The target is a response regulator from Methanoregula sp.

Target sequence: MTEKTVLIVEDEGLIALHLTETLENRRFRIIGTVHSGEMALQTLEKSQKPDLIIMDIGLTGSLDGIETARKIRQQYTIPIIFLTAYSDKNRMEKAKELSAVEYLIKPVTEEDLLTAIRNALDMPKP

Starting nanobody, numbered sequentially rather than by an antibody scheme: QVQLQESGGGLVQAGGSLRLSCAASGNTSRIEAMGWYRQAPGKEREFVAAITRSGRTKYADSVKGRFTISRDNAKNTVYLQMNSLKPEDTAVYYCASPWLDYWGQGTQVTVSS

The two are predicted to dock like this:
């Protein structure tokens, strides 16, 4: 079985650590955890291409999650799952114009997260 | 539900130490990571430290080398050992598991010069 790889883009350290622990326990490999859209773009350019990107829609810095995803779509078709808070409704509307993008509203159960990941990767259910 | 209860805050002189505790009760089986945030008056709440069930840790740059987070899984308790305290560490410290949106009530830490 081929282990699927994930890039996490999240500036909240405890959330990034939770995601890493949860997914590695389920046989996903985390190729990196980056804190900004700029670092995500650098990782994609300089390093391995992940099978999936999980990204906070409300990233701080010069690029928010939507702009980061737009730039990714200029060169890649890697599936993106946005994690969003309810208060990010405006960003969610903008995300709908991007292809191969899903979003989940936090807090999300482990099972719902895994279901979204498996669907994004077109994986069979266990 | 999960309840998080902090303890161990107080007043301490600069250079001193405190140990914070966070006891988790209720249905704690889903908590993979817990940690500490702090909020000083007039500032945004900031991340301090986190630990996973397996013992993996992360620290804010401002506290690395001075603070140590640890976990007793049998007691569902997370500890924050704070050494070499500075006036800038003065804040309300919150225990949290933000992925599940669980937060404690906070404990005051005051570091006098």
């Amino acid at each position: 079985m081929t282990e699927k790889t994930v890039l996490i883009v999240e500036d909240e350290g405890l959330i990034a650590l939770h995601l890493t622990e949860t997914l590695e326990n389920r046989r996903f490999r985390i190729i990196g955890t980056v804190h900004s859209g700029e670092m995500a773009l650098q990782t994609l350019e300089k390093s391995q291409k992940p099978d999936l990107i999980i990204m906070d829609i409300g990233l701080t810095g010069s690029l928010d999650g939507i702009e980061t995803a737009r730039k990714i779509r200029q060169q890649y078709t890697i599936p993106i799952i946005f994690l969003t808070a309810y208060s990010d409704k405006n960003r969610m509307e903008k995300a709908k114009e991007l292809s191969a993008v899903e979003y989940l509203i936090k807090p999300v159960t482990e099972e719902d997260l895994l279901t979204a990941i498996r669907n994004a990767l077109d994986m069979p259910k266990p | 539900q999960v309840q998080l209860q902090e303890s161990g805050g107080g007043l301490v002189q600069a250079g001193g130490s405190l140990r914070l505790s966070c006891a988790a009760s209720g249905n704690t089986s889903r908590i993979e990571a817990m940690g500490w945030y702090r909020q000083a008056p007039g500032k945004e709440r900031e991340f301090v430290a986190a630990i996973t069930r397996s013992g993996r840790t992360k620290y804010a740059d401002s506290v690395k080398g001075r603070f140590t987070i640890s976990r007793d899984n049998a007691k569902n308790t997370v500890y924050l050992q704070m050494n070499s305290l500075k006036p800038e560490d003065t804040a309300v410290y919150y225990c949290a598991s933000p992925w599940l949106d669980y937060w404690g009530q906070g404990t005051q830490v005051t570091v006098s010069s």

All structures and effects here are computed predictions, not measurements, and real binding may differ.

Might the p.Trp99Tyr mutant be expected to bind the target more poorly? The binder's Trp99, in CDR3, rests against target Ile15, His18, Leu19, Leu83, Val108 and Leu113, and hydrogen bonds to His18 and the Val108 backbone. No; it should bind better, and it becomes the reference, the design on which further edits are made.

Tyr99 keeps the backbone bond and most of the packing, giving up Leu83, Leu113 and the bond to His18. Elsewhere, binder Ala33 and Leu100 gain contact with target Leu17 and His18, respectively, while binder Lys58 leaves target Gly13. The smaller ring may let neighbouring residues settle against the target's helix.

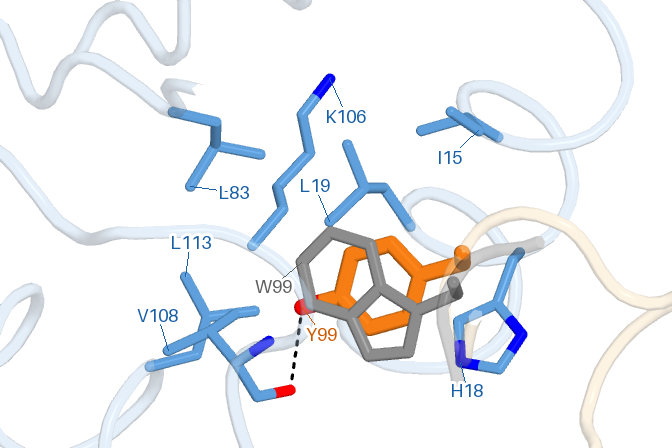
The p.Trp99Tyr edit, with the old side chain gray, the new one orange, and target residues including Ile15, His18, Leu19 and Val108 blue. The close-ups each come from a single predicted structure, whose polar contacts are dashed; some don't hold up in repeat predictions, and the text doesn't count them.

True or false: p.Arg56Asn is predicted to bind less tightly than the reference? The binder's Arg56, in CDR2, forms a salt bridge with target Glu24. True, looser binding is predicted, so arginine stays. The mutant cannot be placed reliably, but a short, neutral asparagine would presumably lose that charge pairing.

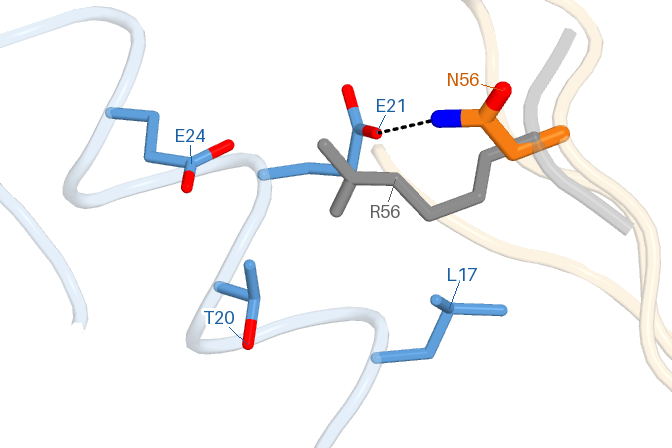
The p.Arg56Asn edit beside target Leu17, Thr20, Glu21 and Glu24.

Does combining p.Ala33Arg with p.Arg56His strengthen the binder's modelled hold? Its Ala33, in CDR1, lies against target Leu17 and His18, while its Arg56 pairs with target Glu24. No, predicted binding gets far weaker, and both edits are dropped. No dependable arrangement emerges. Arginine may crowd the helix and histidine may forfeit the salt bridge, but their effects cannot be separated.

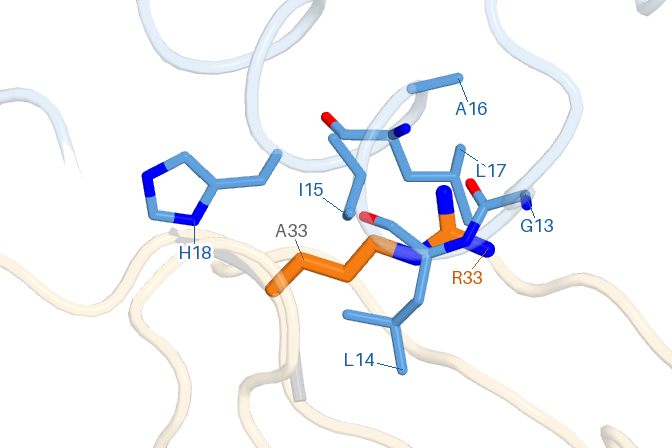
The p.Ala33Arg edit, overlaid on the earlier pose, with target residues Gly13 through His18.

Is p.Gly35Ser expected to be a stronger binder than the reference? The binder's Gly35, in CDR1, only grazes target Leu14. No, it is predicted to be much weaker, and glycine stays. The new contacts are uncertain. There may be no room for even a small side chain, or the nanobody may need glycine's backbone freedom here.

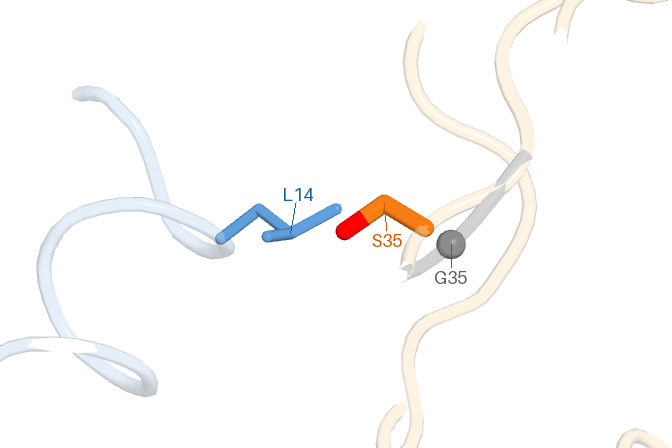
The p.Gly35Ser edit, overlaid on the earlier pose, near target Leu14.

If we swap in p.Met34Trp and p.Lys58Trp, does the predicted hold change? Binder Met34, in CDR1, brushes target Leu14, and binder Lys58, in CDR2, leans on target Leu17. Yes, the binder is expected to lose some hold, so neither edit is kept. Its placement is unclear. Position 34 usually faces a nanobody's core, where tryptophan could disturb the fold, but either bulky ring might be responsible.

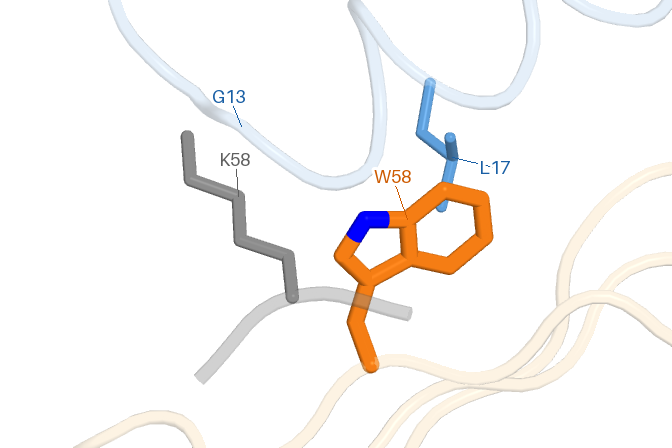
The p.Lys58Trp edit with target Gly13 and Leu17.

Might p.Arg30Ile be expected to bind more poorly? The binder's Arg30, in CDR1, makes only glancing contact with target His18 and Thr109. No; binding should be similar, and the reference is unchanged. Isoleucine still skims His18 but no longer reaches Thr109. Since trading a charge for a hydrophobic group matters so little, this position probably lies at the fringe of the interface.

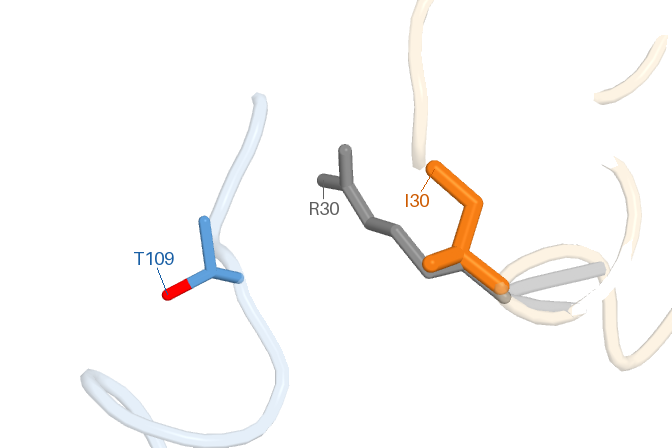
The p.Arg30Ile edit near target Thr109.

True or false: p.Gly35Tyr should bind less tightly than the reference? The binder glycine it replaces is just within reach of target Leu14. True, it is predicted to bind far less tightly and is discarded. The model offers no trustworthy geometry, but a large ring plausibly cannot fit where even serine is poorly tolerated.

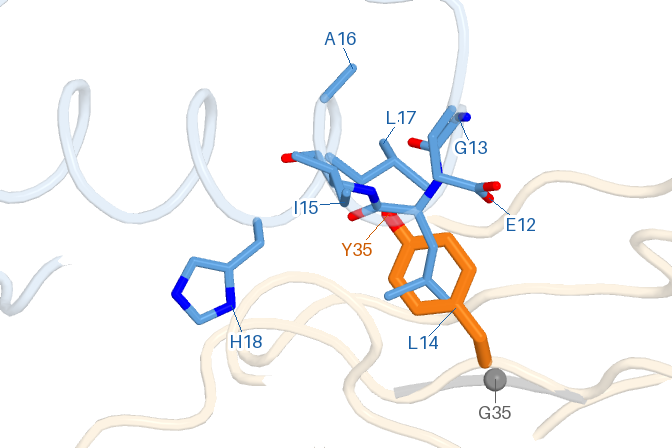
The p.Gly35Tyr edit, overlaid on the earlier pose, with target residues Glu12 through His18.

Does p.Thr52Val strengthen the computed grip on the target? The binder's Thr52, in CDR2, sits against target Leu17 and Glu21. No, binding is predicted to weaken, and threonine remains. Valine's contacts are unresolved, but the comparison is useful: it has nearly threonine's shape, with a methyl in place of the hydroxyl. That suggests the hydroxyl matters next to the carboxylate of Glu21.

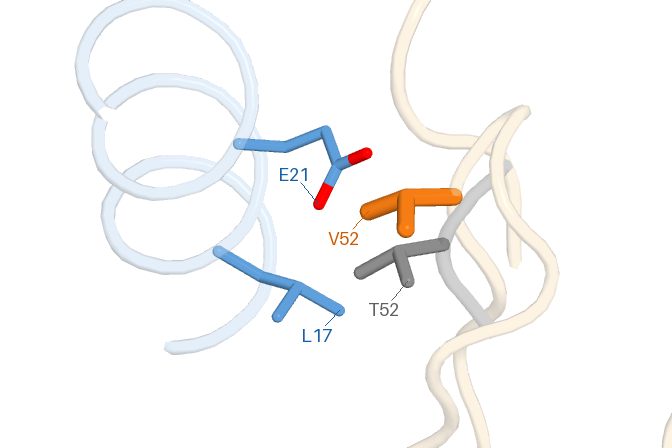
The p.Thr52Val edit beside target Leu17 and Glu21.

Is the mutant carrying p.Arg30Thr and p.Gly35Leu a stronger predicted binder than the reference? Binder Arg30 lightly touches target His18 and Thr109, as binder Gly35 does target Leu14. No, it is expected to be far weaker and is set aside. No clear binding mode appears. The earlier single edits make position 35 the likelier cause, though neither of these substitutions is tested alone.

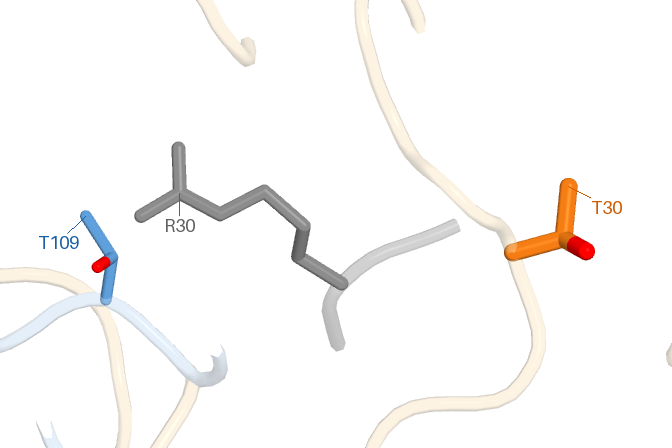
The p.Arg30Thr edit, overlaid on the earlier pose, near target Thr109.

If we swap in p.Gly35Asn, does the modelled binder hold on any differently? Its Gly35 has only a faint contact with target Leu14. Yes, it is predicted to lose much of its hold, so glycine is retained. The complex is too uncertain to read contacts from. Polar and aromatic replacements fare alike, which points toward a constraint of space or backbone shape.

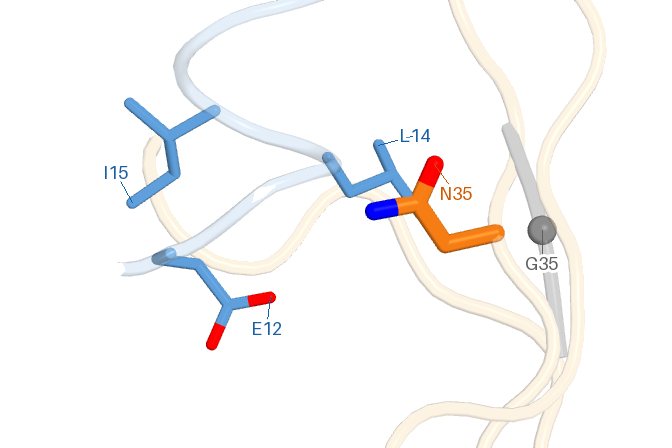
The p.Gly35Asn edit, overlaid on the earlier pose, with target Glu12, Leu14 and Ile15.

Might p.Lys58Leu be expected to bind the target more poorly? The binder's Lys58 rests on target Leu17. No; it should bind better, and this mutant becomes the reference.

Leu58 settles against target Gly13 instead, while binder Glu32 and Ala33 lose their respective contacts with target Glu21 and Leu17. Glycine leaves the helix backbone exposed, and a compact hydrophobic side chain may cover that spot better than a flexible, charged one. The contacts alone do not fully explain the gain.

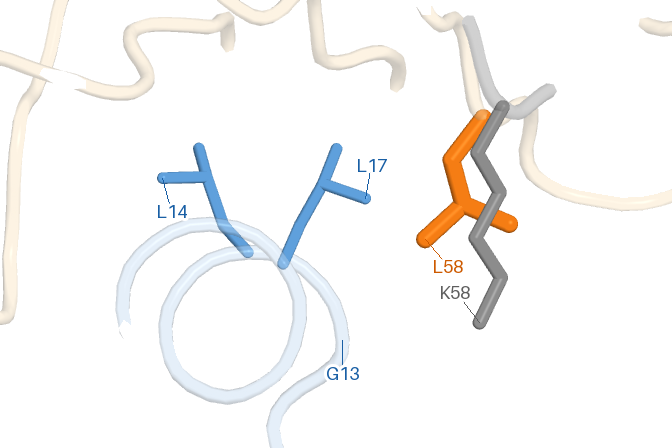
The p.Lys58Leu edit with target Gly13, Leu14 and Leu17.

True or false: p.Ala50Met together with p.Tyr99Ile is predicted to bind less tightly than the reference? Binder Ala50, in CDR2, meets target Leu14. Binder Tyr99 nestles against target Ile15, His18 and Leu19 and hydrogen bonds to the Val108 backbone. True, far looser binding is predicted, and the pair is dropped.

The mutant has no reliable placement. Methionine may overfill the space beside Leu14, while isoleucine has neither tyrosine's flat ring nor its hydroxyl. Either or both could account for the loss.

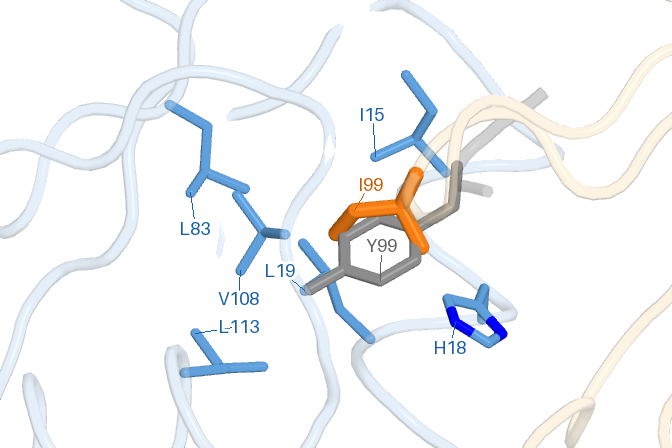
The p.Tyr99Ile edit among target Ile15, His18, Leu19, Leu83, Val108 and Leu113.

Does p.Ala50Trp strengthen the predicted hold? The binder's Ala50 presents just a methyl group to target Leu14. No, binding is expected to get much weaker, and alanine stays. Where the mutant would sit is unclear. Leu14 probably fills the space above this small residue already, so a tryptophan would push the helix away.

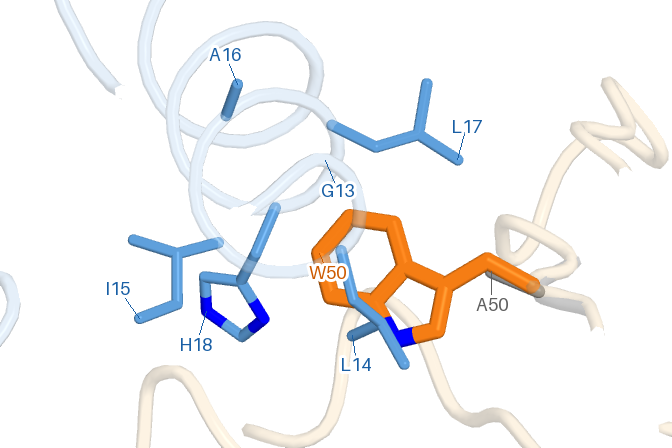
The p.Ala50Trp edit, overlaid on the earlier pose, with target residues Gly13 through His18.

Is the mutant with p.Glu32Gly and p.Pro98Asn expected to be a stronger binder than the reference? Binder Glu32, in CDR1, touches target His18 but lies near the target's similarly charged Glu21 and Glu110. Binder Pro98, in CDR3, contacts target Leu14 and Ile15. Yes, it is predicted to be stronger, and both edits enter the reference.

Gly32 only brushes His18, and Asn98 now lies against it. Binder Arg53 and Ser54 gain backbone hydrogen bonds to target Glu21, and binder Tyr99 reaches target Lys106 while losing its bond to Val108. Binder Phe47 and Leu100 part from target Leu14 and His18, respectively. Relief of charge repulsion and a less constrained CDR3 could each help, but neither edit can be credited alone.

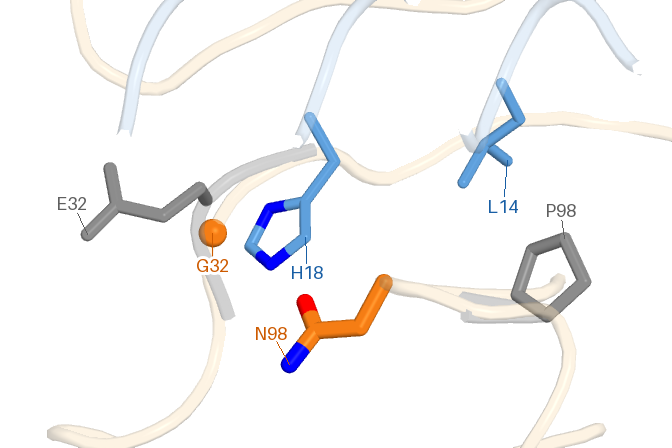
The p.Pro98Asn and p.Glu32Gly edits, with the old binder overlaid on the new pose, near target Leu14 and His18.

If we swap in p.Gly35Glu, does the computed hold change? The binder's Gly35 still just skims target Leu14. Yes, a large loss of hold is predicted, and the edit is rejected. No convincing complex forms in the model. Burying a charge beside leucine would be costly, but the simpler inference, fitting every replacement here, is that this position accepts no side chain.

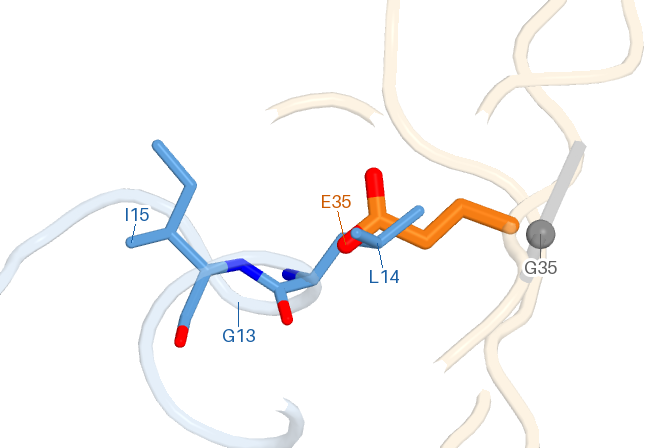
The p.Gly35Glu edit, overlaid on the earlier pose, with target Gly13, Leu14 and Ile15.

Might p.Asn98Leu be expected to bind more poorly? The binder's Asn98 lies against target His18. Yes, far poorer binding is expected, so asparagine stays. Leucine's contacts cannot be assigned with confidence. It is bulkier than either asparagine or the original proline and may not fit here, and it also lacks an amide that could suit the neighbouring histidine.

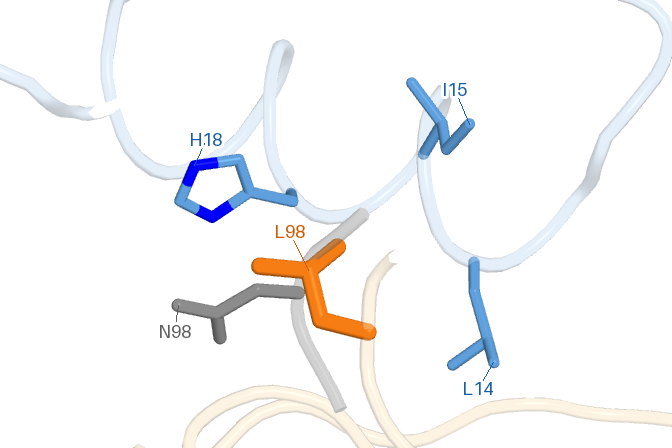
The p.Asn98Leu edit with target Leu14, Ile15 and His18.

The best design overall carries p.Glu32Gly, p.Lys58Leu, p.Pro98Asn and p.Trp99Tyr. It is predicted to bind far better than the starting nanobody, and its interface is modelled with confidence.

Final sequence: QVQLQESGGGLVQAGGSLRLSCAASGNTSRIGAMGWYRQAPGKEREFVAAITRSGRTLYADSVKGRFTISRDNAKNTVYLQMNSLKPEDTAVYYCASNYLDYWGQGTQVTVSS

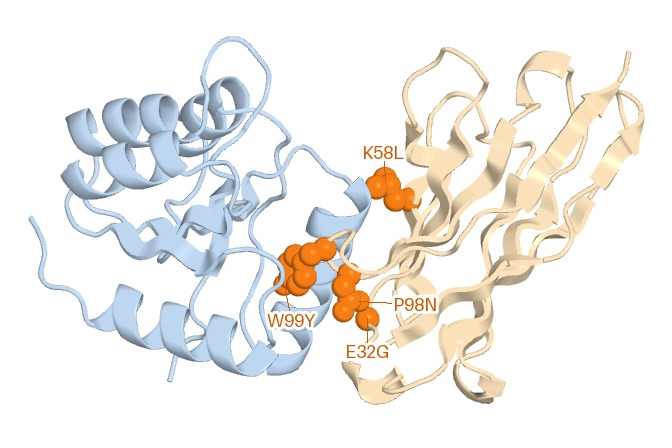
The whole final complex, with the target pale blue, the binder pale orange, and side chains that differ from the start as orange spheres.

The predictions favor a binder that fits closely around the target helix running from Gly13 to Glu24. Target Leu14 appears to need small binder residues around it: glycine at 35 and alanine at 50, and probably alanine at 33. Binder Tyr37 and Leu100 add packing there, and Tyr37 hydrogen bonds to target Glu12. At binder position 99, tyrosine is preferred to tryptophan, spanning target Ile15, His18 and Leu19 and the loop from Lys106 to Val108.

In CDR2, the predictions favor polar partners for the target's acids: the binder's Thr52 and Ser54, with the Arg53 backbone, hydrogen bond to Glu21, and its Arg56 pairs with Glu24. Leucine suits binder position 58, over target Gly13, and binder Gly32 and Asn98 are favored as a pair near target His18.

The changes to avoid in the binder are any side chain at 35, bulk at 50, leucine at 98, and loss of the hydroxyl at 52 or the arginine at 56. More tentatively, keep negative charge away from the target's Glu21 and Glu110.